Mutational analysis of a minibinder against a BON domain-containing protein

The target was a BON domain-containing protein from Hyphomicrobiales.

Target sequence: MVIRFSGSDDASFGRQDHGHEAVGAAVSNALSAAYDIDASAITVSVVGSYVVLSGFVRSPVERQRAEDVAGEIVGENYVRSRLLYPRIS

Starting minibinder sequence: HLSGEERKKAEEEAERRIFINFAKKLIALLREAYAREDVERLEMGLSWFRQLLPEAQYWKKRSPEARRLVNELERLVKAAEALVAERRAQ

The predicted pose of the binder on its target:
Amino acid sequence: MVIRFSGSDDASFGRQDHGHEAVGAAVSNALSAAYDIDASAITVSVVGSYVVLSGFVRSPVERQRAEDVAGEIVGENYVRSRLLYPRIS
Amino acid sequence: HLSGEERKKAEEEAERRIFINFAKKLIALLREAYAREDVERLEMGLSWFRQLLPEAQYWKKRSPEARRLVNELERLVKAAEALVAERRAQ
């Protein structure tokens, strides 16, 4: 059974602070647990109905992995990525 | 619930906080890499600063906290560029 995240009414767009903290923590924990992601420079924020991933990763592959991990928890349509990877040259 | 104007203000505040976090993490990274003379990590940090530059300029004008952090970032970047240039010339 998948745990459903929902607001109890439509008027509560920004009032899901308790749910926001739990969702943010779940995503942050999942990123830290992933063996192929260095999450130490990633910040997880909840903005409106989105989880925003911001910060620094080492490669485009790591960026995609982080986005995938977050999407597994909240749905891919609810992830916004602000992750940067270096372009050395 | 939030009005359209209140939602826009909250979104702008969230974007400001996201940028502040970017700036703080980059400052810490550059300071550590500089102290260790870690040229490769300095180059990574310079790349990240370049990518953040438009947002840095935007928030420098609109947030005293961001202005302070961007000024510090600019000093660290200048020092990092000098060290990288010196080491790559050798």

All structures and binding outcomes described here were computed by a structure prediction model, and none was measured experimentally.

The first mutant introduced L26M and E43Y into the starting binder, the initial reference. Leu26 in helix 1 rested on target Phe56, while Glu43 in helix 2 had no stable target contact. The predicted effect was much weaker binding. No reliable pose emerged, leaving the cause unresolved.

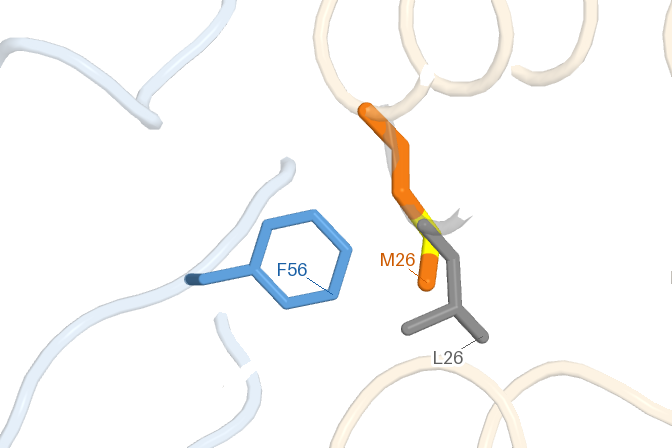
Binder mutation L26M near target Phe56, with the old side chain gray, the new one orange and target residues blue. These views use one predicted model apiece and draw its polar contacts as dashes; the discussion ignores those that don't recur across predictions.

E11Y and L29K changed two helix 1 residues that lacked persistent target contacts. Following these mutations, predicted binding was enhanced, and the mutant became the reference. Tyr11 packed against target Phe5 and Phe13, and Lys29 against target Phe56. Either the ring or the lysine's aliphatic stem may have helped by covering aromatic surface.

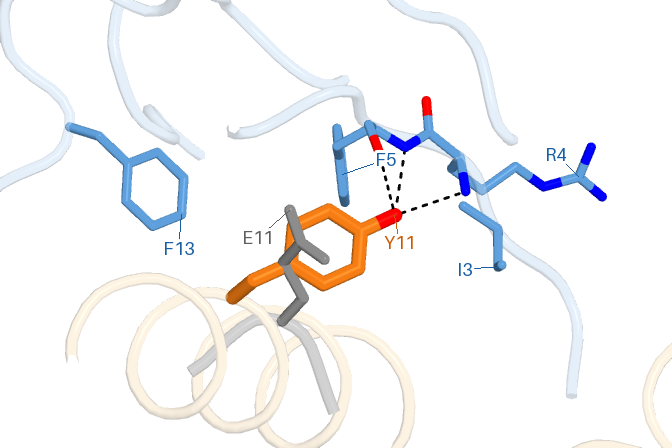
E11Y with target Ile3, Arg4, Phe5 and Phe13.

R7K altered a noncontacting residue, while F22I replaced a helix 1 ring lying across target Ser54, Gly55, Phe56, Arg82 and Leu84. Relative to the reference, the pair greatly weakened the modelled association. Lys7 remained unengaged, and Ile22 reached only target Ser54 and Phe56, suggesting that a short, β-branched side chain covered this surface poorly.

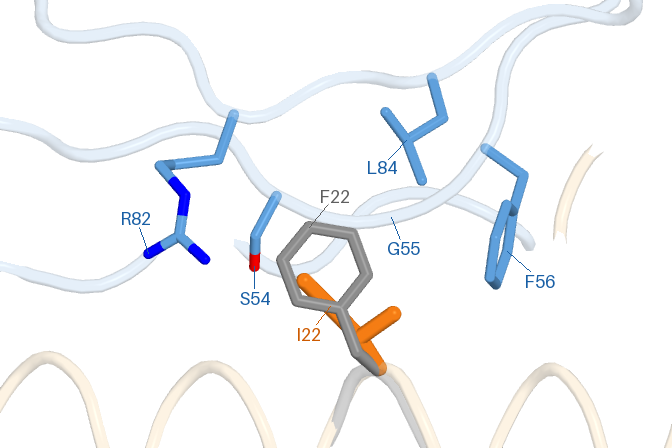
F22I with target Ser54, Gly55, Phe56, Arg82 and Leu84.

L2A shortened a loop residue touching target Phe13, and A14L enlarged a helix 1 residue facing target Val47. This mutant was expected to bind far less tightly than the reference. It could not be placed confidently, so lost packing at position 2 and crowding at position 14 remained conjectures.

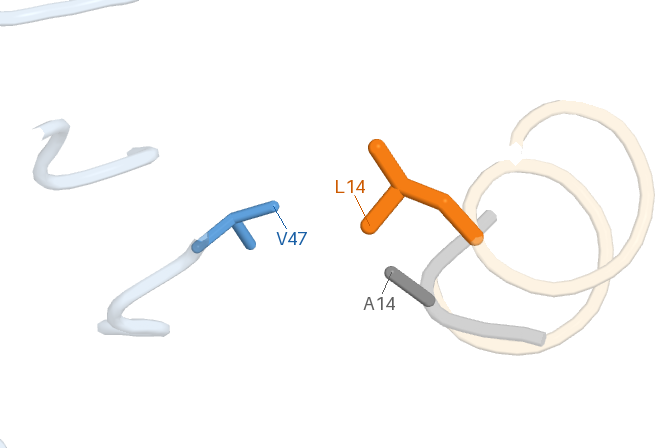
A14L beside target Val47.

E15R reversed a helix 1 charge paired with target Arg82, and Y58F changed a noncontacting helix 2 residue. The computed result was much weaker binding. Neither new residue engaged the target. Replacing a salt bridge with a potentially repulsive charge was the more plausible cause.

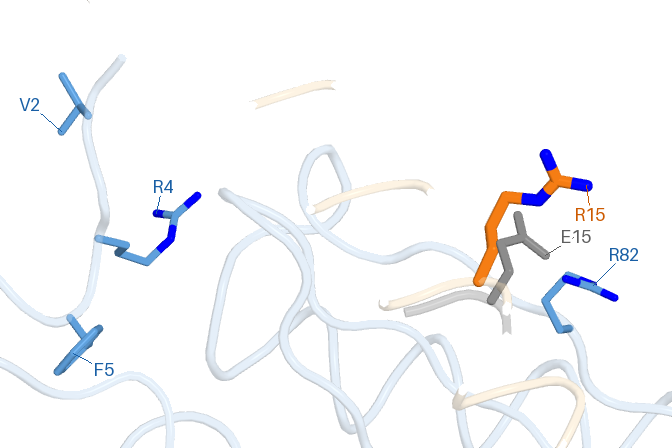
E15R with target Val2, Arg4, Phe5 and Arg82.

F22M exchanged the ring spanning target Ser54, Gly55, Phe56, Arg82 and Leu84 for a flexible chain, alongside A79K at a noncontacting helix 3 site. Computed binding was enhanced, and both mutations were carried forward. Met22 kept those partners except Arg82, while Lys79 made no contact. Binder Lys29 left target Phe56 for a salt bridge with target Asp38, binder Met44 reached target Arg58, and binder Trp48 hydrogen-bonded to the backbone of target Val57. Methionine may have let both helices settle more favorably.

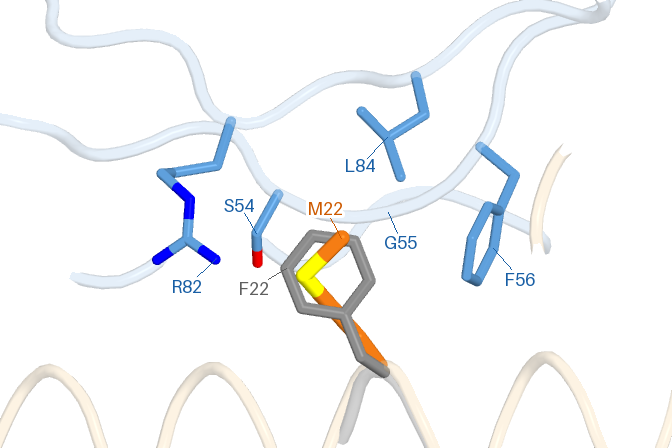
F22M with target Ser54, Gly55, Phe56, Arg82 and Leu84.

R41L and S47N both lay in helix 2. Arg41 had no steady partner, whereas Ser47 touched target Pro86 and hydrogen-bonded to the backbone of target Arg87. The pair strengthened the predicted association and gave the new reference. Asn47 preserved these interactions and also packed against target Arg87, binder Asn21 met target Thr43, and Leu41 stayed unengaged. Asparagine's extra reach may have contributed, although its effect was not isolated.

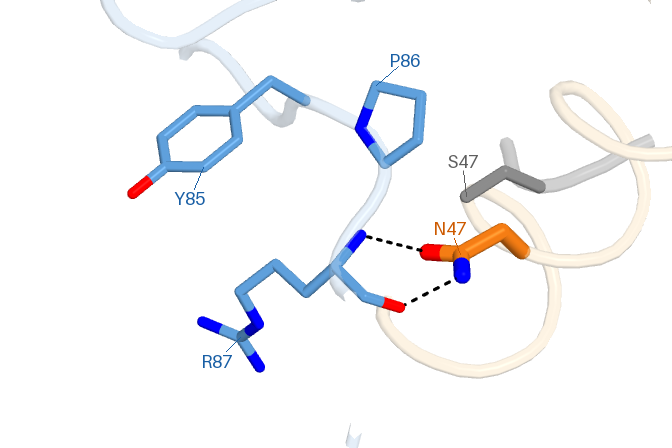
S47N with target Tyr85, Pro86 and Arg87.

I18K and E55D altered Ile18 in helix 1, which contacted target Val52, and Glu55 in helix 2, which formed a salt bridge with target Arg82. The mutant was expected to bind much less tightly. Lys18 sat near the like charge of target Arg82, Asp55 lost the bridge, and helix 1 shed packing against target Thr43, Val47 and Ser54. Repulsion and aspartate's shorter reach could both have been responsible.

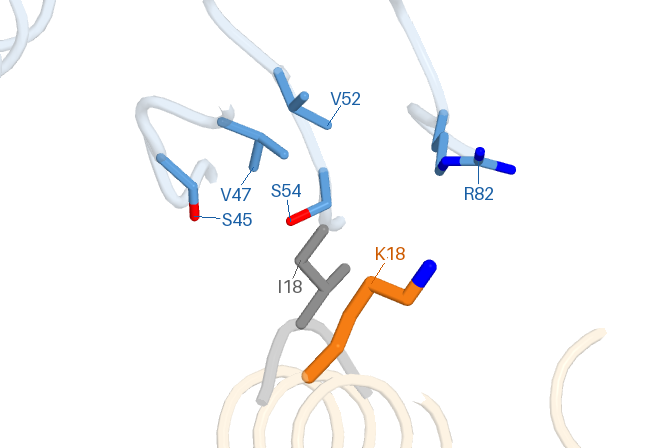
I18K with target Ser45, Val47, Val52, Ser54 and Arg82.

M22E and Q51E introduced carboxylates. Met22 had covered target Ser54, Gly55, Phe56 and Leu84, and Gln51 had hydrogen-bonded to the target's Arg87 and Tyr85 backbone. The expected effect was weaker binding. Glu22 hydrogen-bonded to the target's Gly55 backbone but left its Leu84. Glu51 formed a salt bridge with target Arg87 but lost the backbone bond, and binder Lys29 parted from target Asp38. The new polar contacts perhaps failed to repay the cost of desolvating the charges.

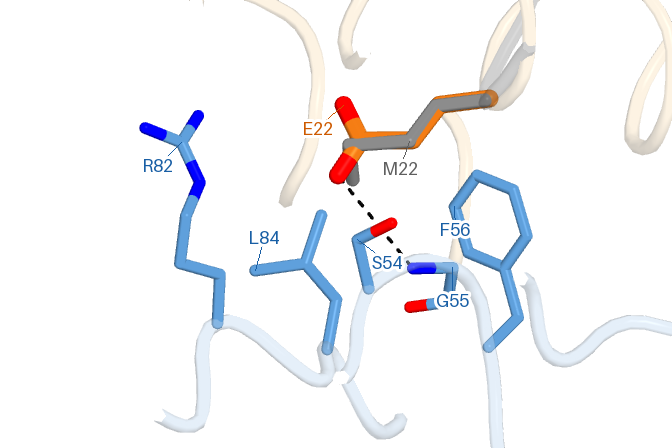
M22E with target Ser54, Gly55, Phe56, Arg82 and Leu84.

M44W and N47Q enlarged Met44, which lay against target Arg58 and Pro86, and Asn47, which held target Pro86 and Arg87. Following these mutations, predicted binding was sharply reduced. Trp44 additionally reached target Ile88, but Gln47 kept only target Pro86, and binder positions 47 and 51 lost their hydrogen bonds to the target backbone. The added bulk may have disturbed the fit along this target loop.

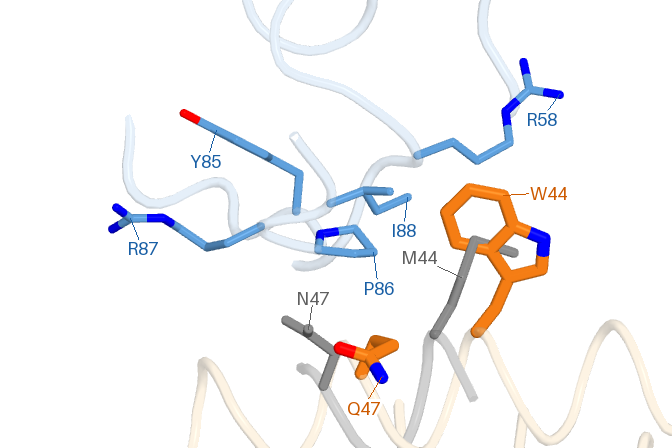
M44W and N47Q with target Arg58, Tyr85, Pro86, Arg87 and Ile88.

K25E and E55K each reversed a charge. Lys25 had contacted the target's Ala41 and Phe56 and hydrogen-bonded to its Ser40 backbone, while Glu55 had paired with target Arg82. Relative to the reference, the modelled association weakened greatly. Glu25 retained the packing without the hydrogen bond, Lys55 found no partner, and binder Lys29 lost target Asp38. Both new charges were probably mismatched to their surroundings.

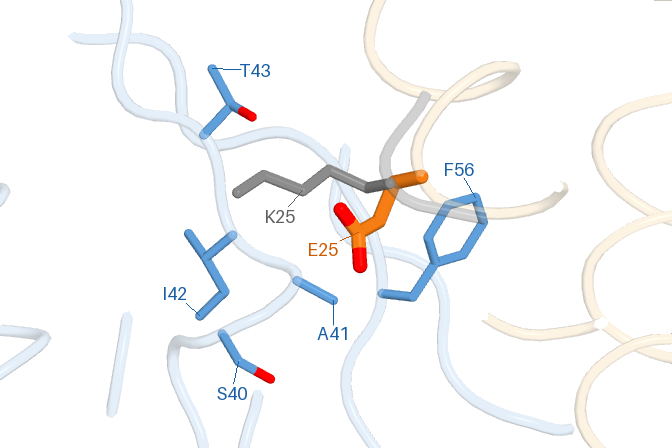
K25E with target Ser40, Ala41, Ile42, Thr43 and Phe56.

Y11E and N47S restored two starting residues. By this stage Tyr11 lay on target Val47, and Asn47 on target Pro86 and Arg87. The mutant was expected to bind about as well as the reference, which was retained. Glu11 made no stable contact, while Ser47 kept target Pro86 and the hydrogen bond to the target's Arg87 backbone. Neither tyrosine nor asparagine therefore seemed essential in this background.

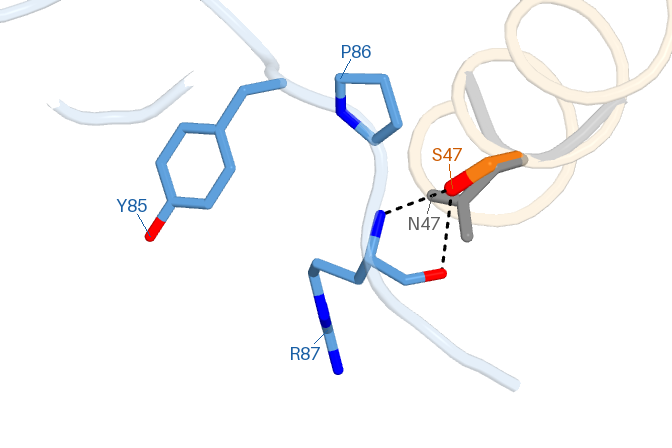
N47S with target Tyr85, Pro86 and Arg87.

M22I and L26V placed β-branched residues at two sites touching target Phe56, with Met22 also covering target Ser54, Gly55 and Leu84. The predicted consequence was much weaker binding. Both still reached that ring, but the pose shifted, Ile22 missed target Ser54, and binder Lys25 lost target Ser40 and Ala41. As with F22I, branching near the helix backbone may have fitted poorly.

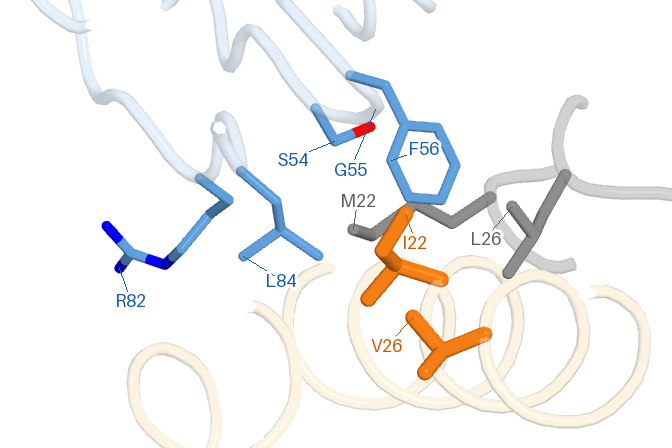
M22I and L26V with target Ser54, Gly55, Phe56, Arg82 and Leu84.

M22Q made the same methionine site polar, and W48Y replaced a helix 2 indole that contacted the target's Phe56, Leu84, Tyr85, Pro86 and Val57 backbone. Computed binding was reduced. Tyr48 reproduced the indole's contacts, including the hydrogen bond, whereas Gln22 lost target Phe56 and Leu84. This pointed toward diminished hydrophobic packing at position 22, without excluding a cost from the smaller ring.

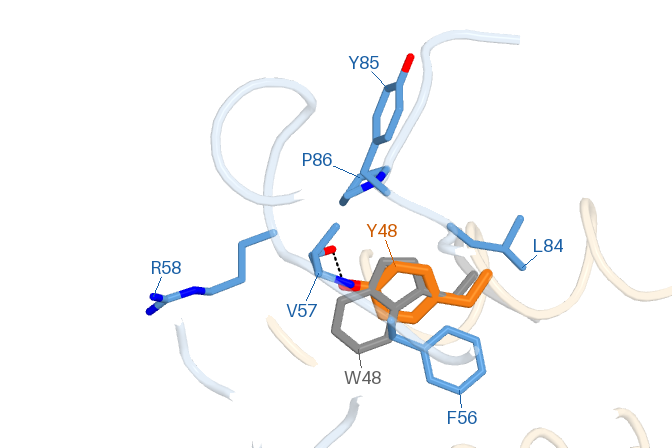
W48Y with target Phe56, Val57, Arg58, Leu84, Tyr85 and Pro86.

M44L and N47P changed the residues facing target Arg58, Pro86 and Arg87. Compared with the reference, they markedly weakened the predicted association. Leu44 only grazed target Arg58 and Pro86, and Pro47 kept target Pro86 alone. Proline cannot donate a hydrogen bond and tends to distort helices, which plausibly compounded the looser packing.

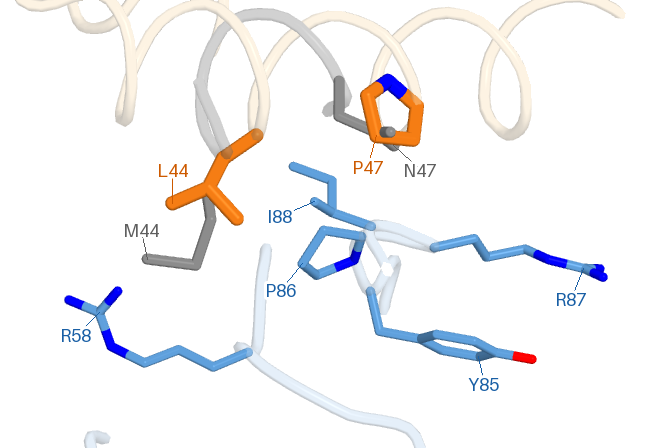
N47P and M44L with target Arg58, Tyr85, Pro86, Arg87 and Ile88.

Y11F and I18L were conservative mutations of residues resting on target Val47 and Val52, respectively. The mutant was expected to bind less tightly than the reference. Phe11 had no lasting contact, Leu18 merely brushed target Ser45, Val52, Ser54 and Arg82, and binder Ala14 left target Val47. Since Tyr11 had appeared dispensable, the altered shape at position 18 was the likelier cause.

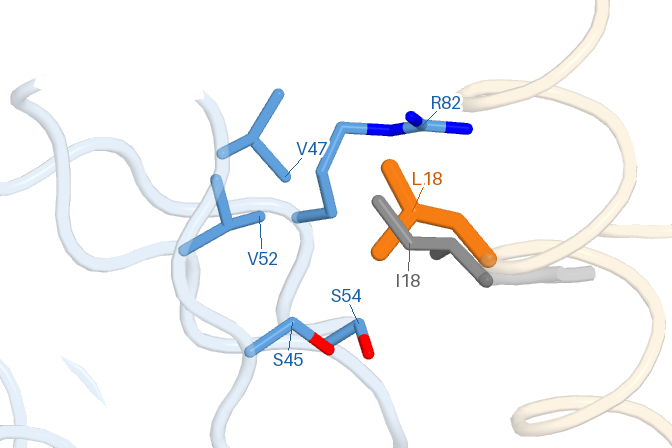
I18L with target Ser45, Val47, Val52, Ser54 and Arg82.

L26A trimmed a side chain on target Phe56, and E55Q neutralized the partner of target Arg82. The predicted effect was a large loss of binding. Ala26 still touched the ring, but Gln55 disengaged, and binder Trp48 lost target Val57 and Leu84. Binder Glu15 regained its bridge to target Arg82, absent in the reference, but apparently could not compensate.

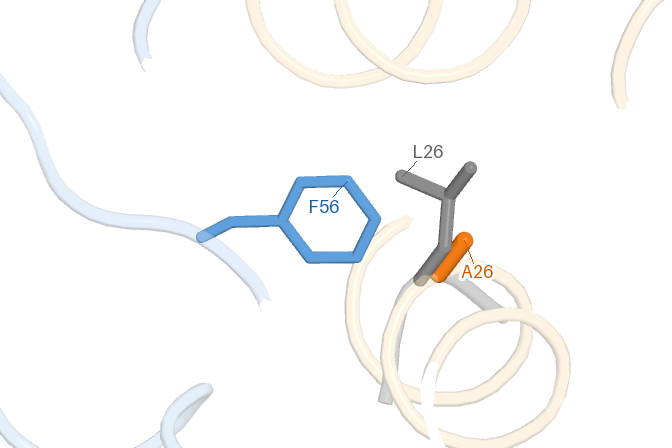
L26A beside target Phe56.

Y11W and L52F enlarged Tyr11, on target Val47, and Leu52, which only skimmed target Phe56 and Leu84. Following these mutations, modelled binding was reduced. Trp11 added target Tyr50, and Phe52 packed against both of leucine's partners. However, binder Trp48 lost target Leu84, and binder Gln51 lost its bond to the target's Tyr85 backbone, suggesting that Phe52 displaced its neighbors.

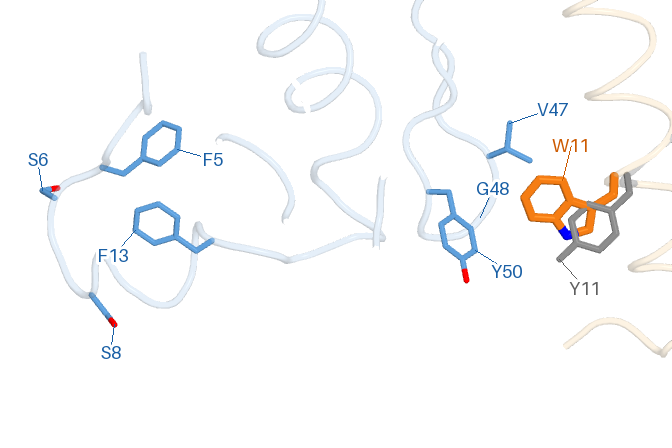
Y11W with target Phe5, Ser6, Ser8, Phe13, Val47, Gly48 and Tyr50.

The best design carried E11Y, F22M, L29K, R41L, S47N and A79K. It had a confidently modelled interface and was predicted to bind far better than the starting design.

Final sequence: HLSGEERKKAYEEAERRIFINMAKKLIAKLREAYAREDVELLEMGLNWFRQLLPEAQYWKKRSPEARRLVNELERLVKKAEALVAERRAQ

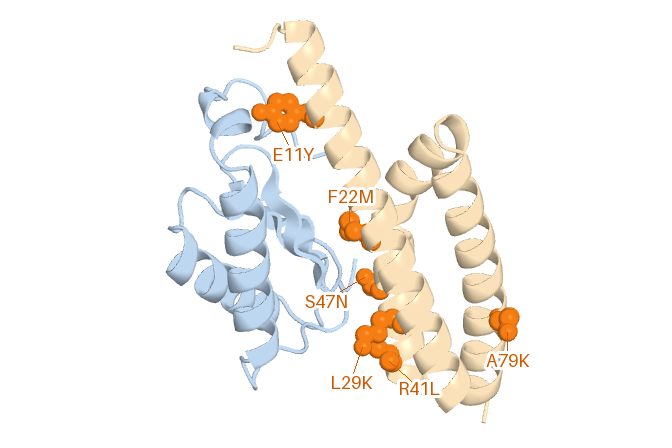
The final complex, with the target pale blue, the binder pale orange and side chains differing from the start as orange spheres.

Overall, the predictions favored a hydrophobic center over target Phe56 and Leu84, built from a flexible Met22, Leu26 and an aromatic, hydrogen-bonding Trp48 on the binder. Nearby, a small binder Ala14 and branched Ile18 fitted target Val47 and Val52. Along the target loop from Tyr85 to Arg87, the predictions favored binder Met44 for packing, with Gln51 and either asparagine or serine at position 47 bonding to the backbone. Complementary polar contacts flanked this center: binder Glu55 with target Arg82, binder Lys29 with target Asp38, and binder Lys25 with the target's Ser40 backbone. Binder position 11 appeared more permissive.

Because mutations came in pairs, these individual preferences remained inferences. The predictions disfavored mutants with β-branched or polar residues at binder position 22, replacements of Ile18 or Leu26, reversed charges at 15 or 25, or a shortened, neutral or positive residue at 55. They also disfavored those with proline or glutamine at 47, leucine at 44, or added bulk at 14, 44 or 52, even where new contacts formed.